The target is the cell division protein BolA from Oceanospirillales.

Target sequence: MSSADIQALLEKEFPGSEITIEEGYHNEIEVVSEAFEGKSAVKRQQMVYKPLTELITGGTVHAVKISALTPAEKN

Starting nanobody, numbered sequentially along the chain: EVQLVESGGGLVQPGGSLTLSCAASGFTSNINRMAWYRQAPGKKRELVAGITSDGSTDYMDSVKGRFTISRDNAKNSVYLQMNSLRAEDTAVYYCAALLLRFGPHLEFELYWGQGTLVTVSS

Predicted starting complex, target first:
């Protein structure tokens, strides 16, 4: 899974978000968005997973770790 | 240890049918999606069909109406019923499982089986 493809999908779903992708054995992704305000951790994770489903099912990635934060939580 | 074991591949004539099976073992979390991929000689691996734990299915266009994916959640098994087989369906078919883990972060991993060969030939 290309970092650019992941970033493009997340930017479309979360306009104005801050997205950081660190490549490694697990691709580590951080999404900072106001859209997560008032949402539980599970709900935020579902919101991030949904736009990535088709990319993941393309079969090129073996592991990803995603953090979903509000701007206040990031500082 | 996580394991996916495919079976059911073989040689079949055009127009024939075959059922592929894949049994998953060693998984400690729900398997959110199981799928079949295939890779023909000299081609890239392509998604054939997928099924989520809630039963939702998707298919590549060239197999719609001919192939049916199904899943037995109790057995952690997925099946691909292949009907009206054509020479272009010849490939190694791979089973795959997608795990989602919810916790402090979302983690997902894609696991692969060893593959089973399907040959469609006169």
């Amino acid at each position: 899974m290309s970092s650019a493809d992941i970033q493009a999908l997340l930017e479309k779903e979360f306009p104005g978000s801050e997205i950081t992708i660190e490549e490694g054995y697990h691709n580590e992704i951080e999404v900072v968005s106001e859209a997560f305000e008032g949402k539980s951790a599970v709900k935020r994770q579902q919101m991030v997973y949904k736009p990535l489903t088709e990319l993941i099912t393309g079969g090129t990635v073996h592991a990803v770790k995603i953090s979903a934060l509000t701007p206040a939580e990031k500082n | 240890e996580v394991q996916l074991v495919e079976s059911g591949g073989g040689l079949v004539q055009p127009g024939g049918s075959l059922t592929l099976s894949c049994a998953a073992s060693g998984f400690t979390s729900n398997i959110n999606r199981m799928a079949w991929y295939r890779q023909a000689p000299g081609k890239k691996r392509e998604l054939v069909a997928g099924i989520t734990s809630d039963g939702s299915t998707d298919y590549m266009d060239s197999v719609k109406g001919r192939f049916t994916i199904s899943r037995d959640n109790a057995k952690n098994s997925v099946y691909l019923q292949m009907n009206s087989l054509r020479a272009e369906d010849t490939a190694v078919y791979y089973c795959a499982a997608l795990l989602l883990r919810f916790g402090p972060h979302l983690e997902f991993e894609l696991y692969w089986g060893q593959g089973t060969l399907v040959t469609v030939s006169s």

All structures and binding outcomes here are computed by a model; none has been measured.

Problem 1. In the binder's CDR3 loop, Leu100 touches target Tyr49, Phe102 lies against target Gln45 and Gln46, and Leu99 has no lasting contact. What does p.Leu99Ile + p.Leu100Val + p.Phe102Tyr do?

Solution. Predicted affinity is higher, and this becomes the running best. Val100 and Tyr102 keep the same partners, Ile99 still has none, and binder Phe108 now reaches target Tyr49. The loop may fit more closely, but this round cannot credit any single swap.

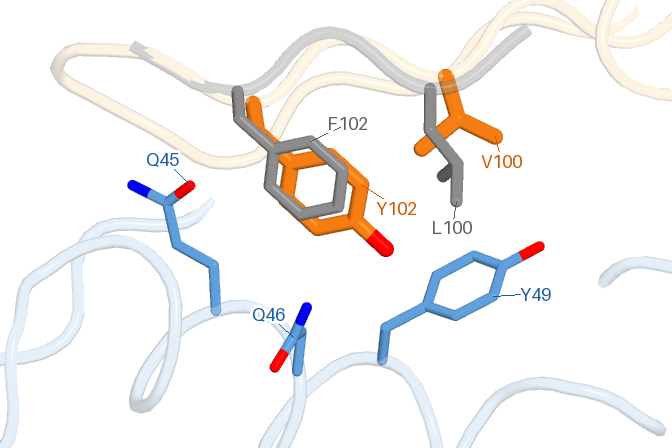
The swaps p.Leu100Val + p.Phe102Tyr, with old side chains in gray, new ones in orange, and target Gln45, Gln46 and Tyr49 in blue. In every panel, a dashed line is a polar contact in that particular model; only those that persist from model to model count as bonds in the text.

Problem 2. CDR3 Leu106 rests against target Gln45, Tyr49 and Ile66, pairing its backbone with that of Ile66. How does p.Leu106Arg fare?

Solution. It brings a large predicted loss, and the binder cannot be placed reliably. A long, charged side chain probably suits this partly nonpolar patch poorly.

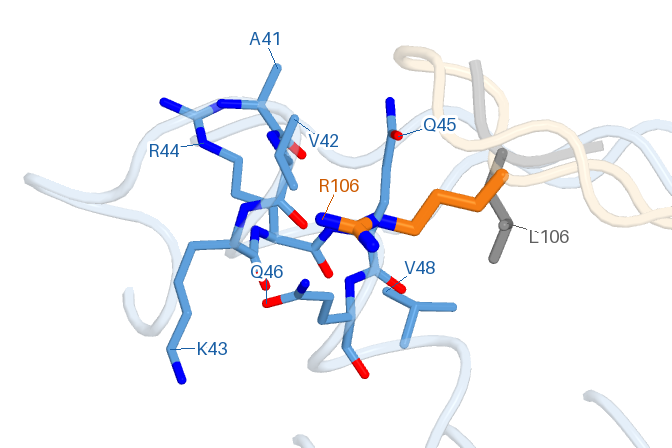
The p.Leu106Arg variant overlaid on the earlier pose, near target Arg44, Gln45 and Val48.

Problem 3. Arg33, in the binder's CDR1, touches target Thr57. What follows from p.Arg33Trp?

Solution. Predicted affinity is far lower, with no dependable docking. A rigid ring may be harder to accommodate than flexible arginine, at least in this version of the binder.

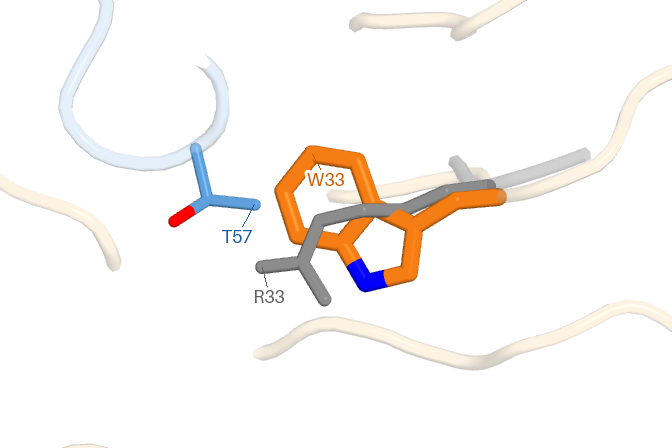
The swap p.Arg33Trp beside target Thr57.

Problem 4. Binder Asn32 has no regular partner, while its neighbor Arg33 meets target Thr57. What about p.Asn32Asp + p.Arg33Trp?

Solution. The pair is much less likely to bind, by the model, and its placement is uncertain. An adjacent negative charge evidently does not offset the tryptophan.

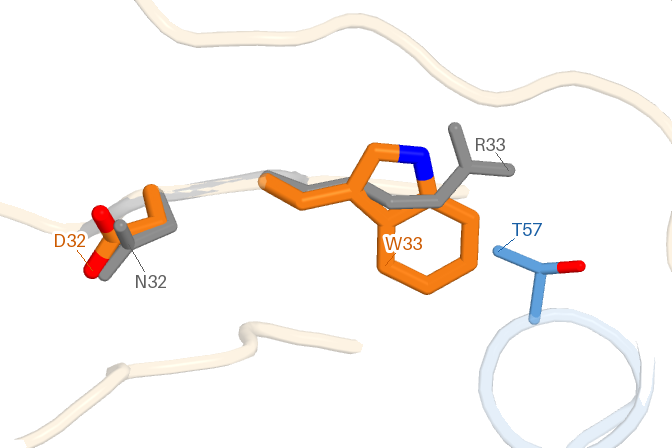
The p.Asn32Asp + p.Arg33Trp variant overlaid on the earlier pose, near target Thr57.

Problem 5. Binder Leu106 contacts target Gln45, Tyr49 and Ile66. What happens with its isomer, in p.Leu106Ile?

Solution. The swap is expected to reduce affinity sharply, and no trustworthy complex emerges. Isoleucine is similarly greasy but branches next to the backbone, which suggests that shape matters here.

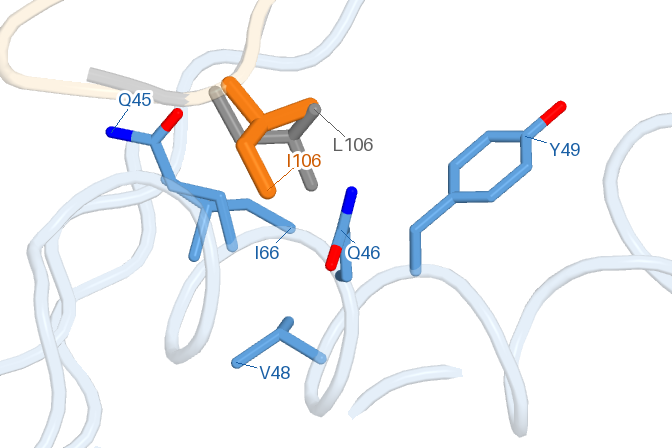
The p.Leu106Ile variant overlaid on the earlier pose, near target Gln45, Tyr49 and Ile66.

Problem 6. Binder Tyr102 leans on target Gln45 and Gln46. What does removing its hydroxyl with p.Tyr102Phe do?

Solution. Predicted affinity is about the same, and the running best keeps tyrosine. Phenylalanine touches both glutamines, though binder Phe108 loses target Tyr49. The first round's gain therefore probably owes more to the swaps at 99 or 100.

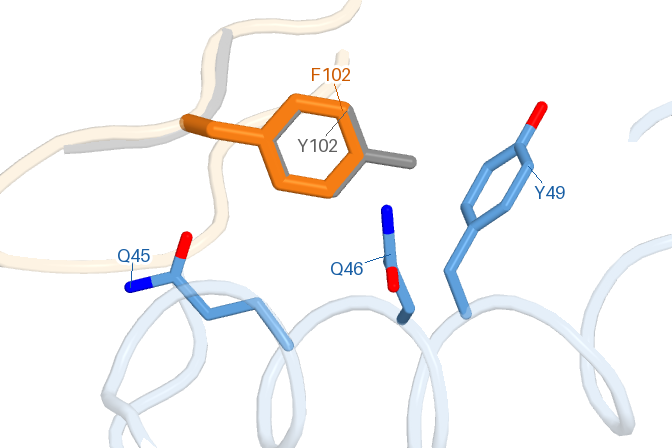
The swap p.Tyr102Phe with target Gln45, Gln46 and Tyr49.

Problem 7. Binder Arg33 touches target Thr57, and CDR3 Glu109 hydrogen-bonds to target Tyr25 and lies against Ala63. How does p.Arg33Phe + p.Glu109His compare?

Solution. The predicted loss is large, leaving no reliable structure to inspect. A ring at 33 or removal of the carboxylate at 109 could be responsible, and the two cannot be separated.

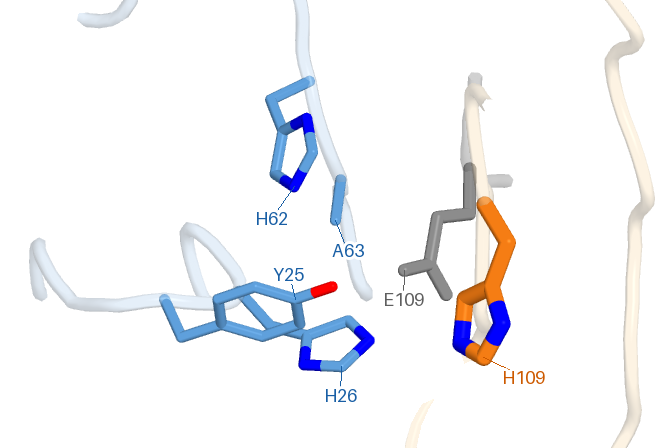
The swap p.Glu109His overlaid on the earlier pose, near target Tyr25, His62 and Ala63.

Problem 8. CDR3 Phe108 touches target Tyr49, Leu52, Ile56, Val61 and Val64, with a backbone hydrogen bond to Val64. Binder Asn32 remains unengaged. What comes of p.Asn32Asp + p.Phe108Ala?

Solution. There is a predicted gain, and both swaps join the running best. Ala108 retains only the Tyr49 contact and the backbone bond, Asp32 has no partner, and binder Tyr102 reaches target Val42. Lost packing hardly explains a gain; perhaps a smaller residue lets the loop settle, but neither swap is tested alone.

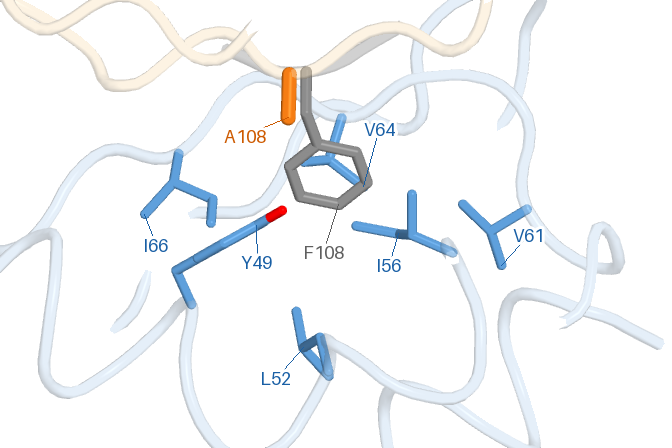
The swap p.Phe108Ala among target Tyr49, Leu52, Ile56, Val61 and Val64.

Problem 9. Binder Leu106 sits against target Gln45, Tyr49 and Ile66, and CDR3 Leu110 pairs its backbone with target His62. What is the effect of p.Leu106Tyr + p.Leu110Phe?

Solution. By the model, this design is far less likely to bind, and it finds no convincing position. Aromatic bulk at either site may crowd the stretch where the two backbones meet.

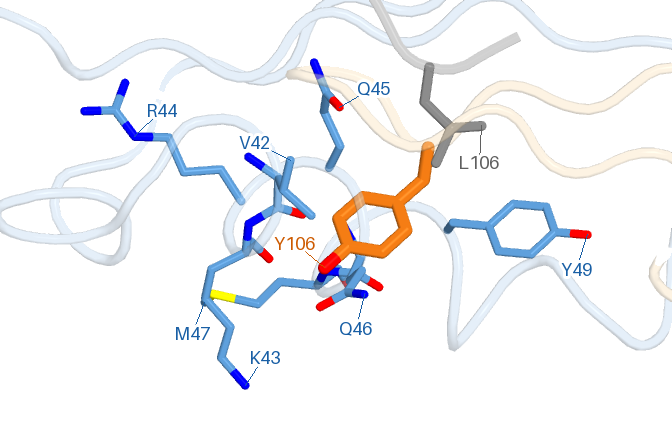
The swap p.Leu106Tyr overlaid on the earlier pose, near target Gln45, Gln46 and Tyr49.

Problem 10. Asp58, in the binder's CDR2, makes no consistent target contact. What does reversing its charge with p.Asp58Lys do?

Solution. The swap is expected to enhance affinity and enters the running best. Lys58 forms a salt bridge with target Glu54, so its longer reach and complementary charge are the likely cause. Binder Asp32 now touches and hydrogen-bonds to target Tyr49. Binder Tyr102 trades its contact with target Gln45 for a hydrogen bond to Gln46, and binder Arg33 leaves target Thr57.

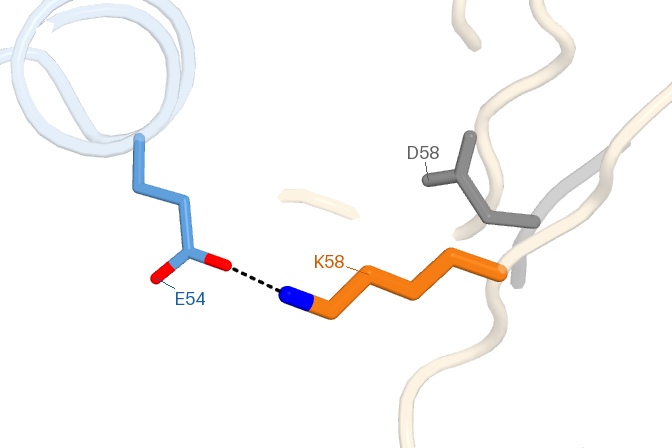
The swap p.Asp58Lys with target Glu54.

Problem 11. Binder Arg33 now rests on target Thr53. How does p.Arg33Trp fare in this setting?

Solution. Predicted affinity is essentially unchanged, and Arg33 stays. Trp33 touches target Thr57, while binder Asp32 loses target Tyr49 and binder Glu109 loses its hydrogen bond to target His62. The same swap gives a large predicted loss in round 3, so its effect appears to depend on the rest of the binder.

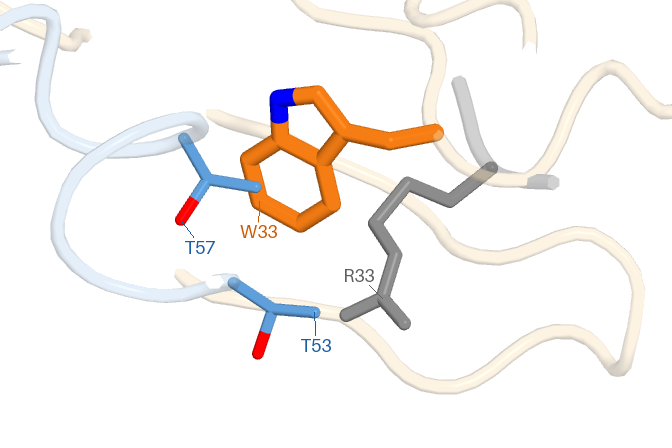
The swap p.Arg33Trp with target Thr53 and Thr57.

Problem 12. Binder Asp32 hydrogen-bonds to target Tyr49, binder Tyr102 touches target Val42 and bonds to Gln46, and the backbone of CDR3 Pro104 bonds to target Gln45. What does p.Asp32Thr + p.Tyr102Arg + p.Pro104Arg yield?

Solution. Predicted affinity is lower. The arginines preserve the hydrogen bonds at their positions, but Arg102 misses Val42 and Thr32 has no partner. Binder Leu98 and Glu109 also part from target Ile56 and His62, respectively. These scattered losses probably add up, with no one swap identifiable as the cause.

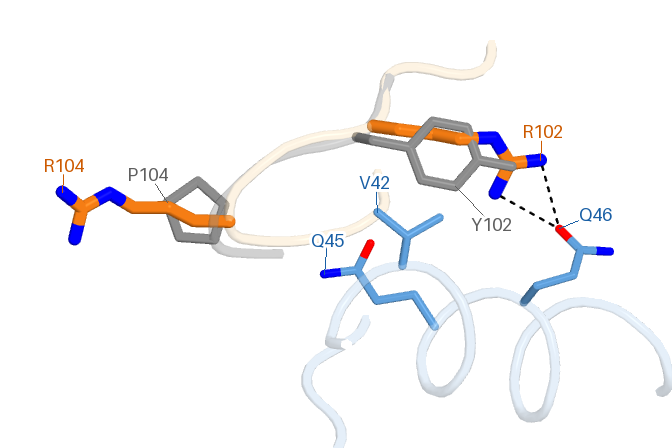
The swaps p.Tyr102Arg + p.Pro104Arg with target Val42, Gln45 and Gln46.

Problem 13. CDR2 Thr52 has no persistent contact with the target. What happens with p.Thr52Ser?

Solution. Predicted affinity holds level, and Thr52 stays. Serine makes no contact either, so the missing methyl group probably matters little.

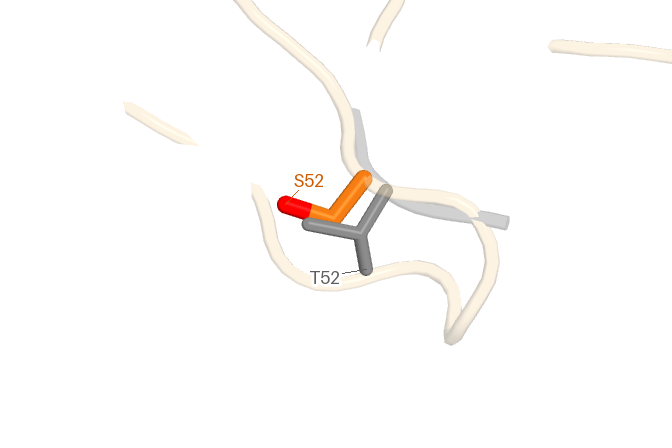
The swap p.Thr52Ser, with no target residue near enough to draw.

Problem 14. Binder Tyr102 meets target Val42 and Gln46, binder Leu106 meets target Gln45, Tyr49 and Ile66, and CDR3 Glu107 lies along target Lys65. What about p.Tyr102Arg + p.Leu106Ala + p.Glu107Tyr?

Solution. A large predicted loss follows, without a credible bound arrangement. Removing the ring at 102 or the negative charge beside Lys65 may contribute, but this round isolates none of the swaps.

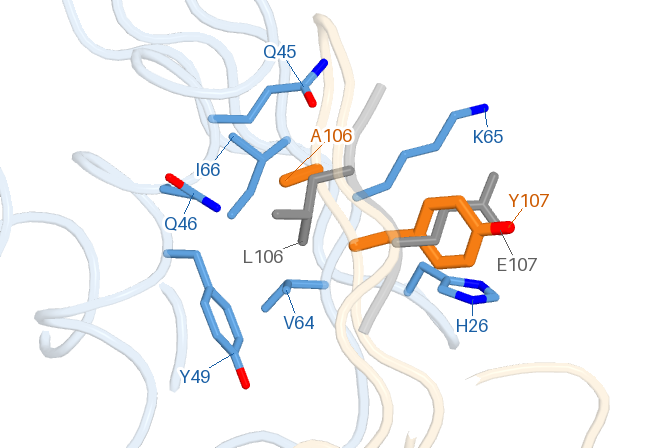
The swaps p.Leu106Ala + p.Glu107Tyr overlaid on the earlier pose, near target Gln45, Tyr49, Lys65 and Ile66.

Problem 15. CDR3 Gly103 hydrogen-bonds through its backbone to target Gln45. What does adding a side chain with p.Gly103Gln do?

Solution. It is expected to reduce affinity greatly. The binder shifts and Gln103 finds no partner. Binder Tyr102 loses its contact with target Val42 and its bond to Gln46, and framework Tyr37 no longer rests against target Thr57. Glycine may allow a backbone turn that glutamine cannot easily adopt.

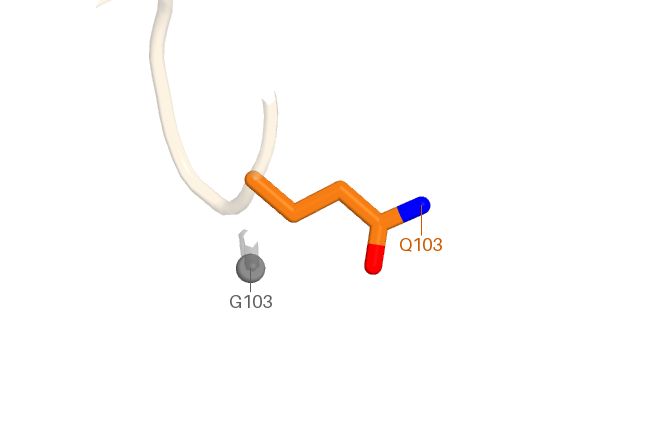
The swap p.Gly103Gln, with the old binder overlaid on the new pose and no target residue near enough to draw.

Problem 16. CDR3 Leu98 touches target Ile56, while binder Glu109 contacts target Tyr25, His62 and Ala63, hydrogen-bonding to Tyr25 and His62. How does p.Leu98Tyr + p.Glu109Lys fare?

Solution. Predicted affinity is much lower. Tyr98 keeps Ile56, reaches target Thr57 and bonds to its backbone. Lys109 still touches Tyr25 and Ala63 but loses the hydrogen bonds. Lysine cannot accept such bonds as glutamate does, a plausible cause, though the bulkier Tyr98 may share the blame.

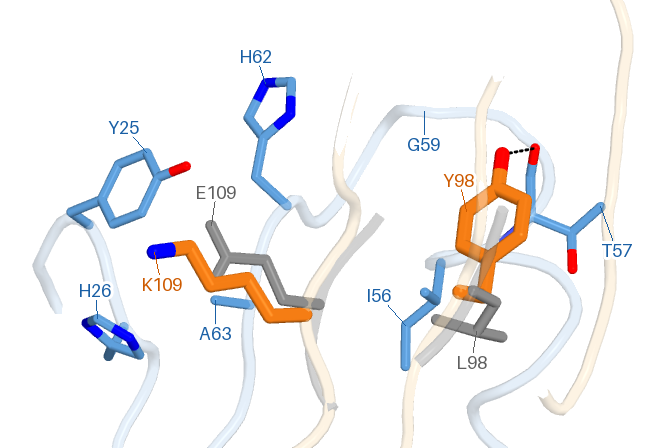
The swaps p.Leu98Tyr + p.Glu109Lys with target Tyr25, Ile56, Thr57, His62 and Ala63.

Problem 17. Binder Leu106 still contacts target Gln45, Tyr49 and Ile66. What does p.Leu106Ala do alone?

Solution. The design is about as likely to bind, by the model, and Leu106 stays. Ala106 loses Tyr49 but keeps Gln45, Ile66 and the backbone pairing. Binder Tyr102 regains target Gln45 and drops its bond to Gln46. Avoiding a misfit at 106 seems more important than filling the space, and this swap alone does not explain round 14.

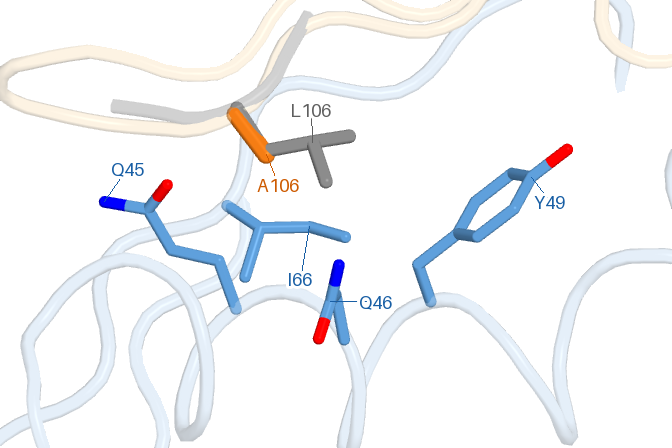
The swap p.Leu106Ala with target Gln45, Gln46, Tyr49 and Ile66.

Problem 18. Binder Tyr102 engages target Val42 and Gln46, binder Gly103 bonds to target Gln45, and binder Leu106 touches target Gln45, Tyr49 and Ile66. What results from p.Tyr102Leu + p.Gly103Asn + p.Leu106Thr?

Solution. The predicted loss is large, and the binder's position is unresolved. Replacing glycine and branching near the backbone at 106 echo rounds 15 and 5, though any of these swaps could contribute.

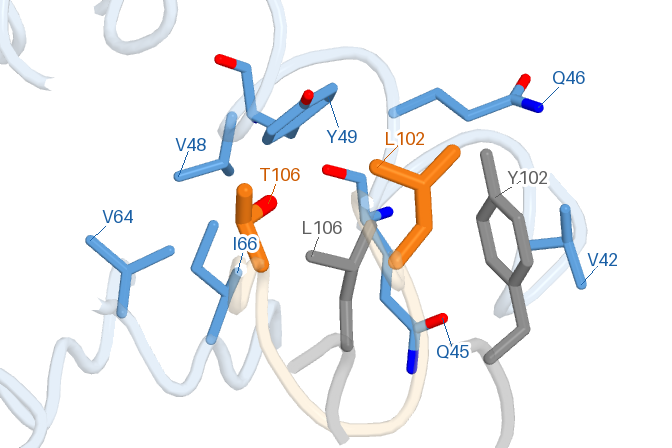
The swaps p.Tyr102Leu + p.Leu106Thr overlaid on the earlier pose, near target Val42, Gln45, Gln46, Tyr49 and Ile66.

Problem 19. Binder Ala108 touches target Tyr49 and pairs its backbone with target Val64. What does p.Ala108Met do?

Solution. Predicted affinity is lower, so Ala108 stays. Met108 keeps those interactions and adds packing against target Leu52, Thr53, Ile56 and Val64. Other contacts appear, including a hydrogen bond from binder Arg33 to target Tyr49, but binder Tyr37, Leu98 and Tyr102 lose their packing against target Thr57, Ile56 and Val42, respectively. Filling this site may unsettle the fit elsewhere.

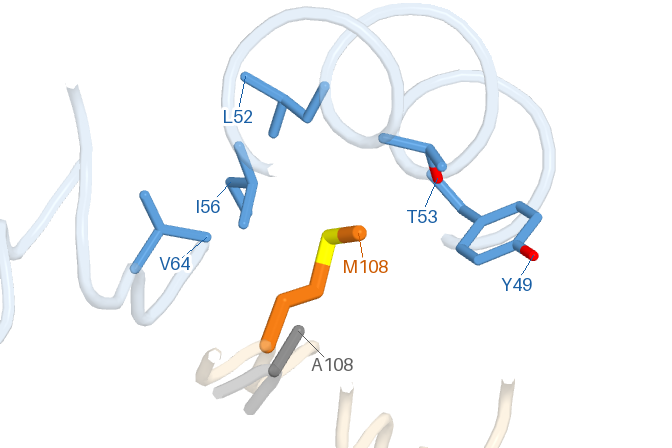
The swap p.Ala108Met among target Tyr49, Leu52, Thr53, Ile56 and Val64.

The best design overall comes from round 10 and carries p.Asn32Asp + p.Asp58Lys + p.Leu99Ile + p.Leu100Val + p.Phe102Tyr + p.Phe108Ala. Its predicted affinity is far higher than the starting nanobody's, and its interface is modelled with moderate confidence.

Final sequence: EVQLVESGGGLVQPGGSLTLSCAASGFTSNIDRMAWYRQAPGKKRELVAGITSDGSTKYMDSVKGRFTISRDNAKNSVYLQMNSLRAEDTAVYYCAALIVRYGPHLEAELYWGQGTLVTVSS

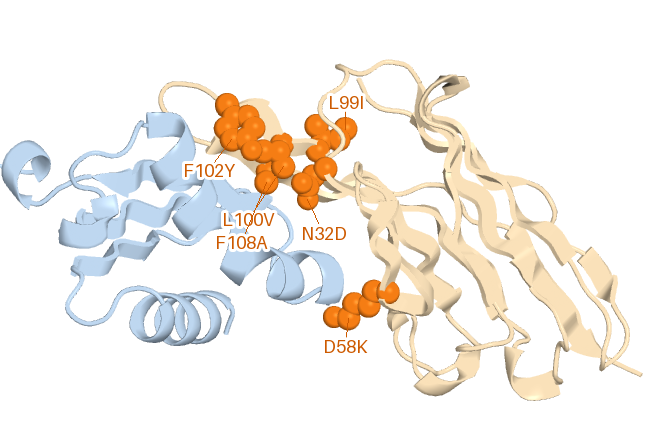
The final complex, with the target in pale blue, the binder in pale orange and side chains that differ from the start as orange spheres.

Against BolA, the predictions favor a CDR3 whose backbone at 106, 108 and 110 pairs with target Ile66, Val64 and His62. Along that stretch, they favor leucine or alanine at 106, small alanine at 108, and probably glutamate at 109 to bond with target Tyr25 and His62. Facing the target helix around Gln45, they support glycine at binder position 103 and accept tyrosine or phenylalanine at 102. Nonpolar binder Leu98 and Val100 cover target Ile56 and Tyr49. Outside CDR3, the clearest preference is lysine at 58 opposite target Glu54, while binder Asp32 and Tyr37 supply hydrogen bonds to target Tyr49 and the Thr57 backbone.

The predictions argue against arginine or isoleucine at binder position 106, glutamine at 103 and methionine at 108. Tryptophan at 33 is neutral at best, and replacing Glu109 looks risky, although it is only tried alongside other swaps. Overall, they favor side chains that preserve the loop's fit over those that merely touch more of the target.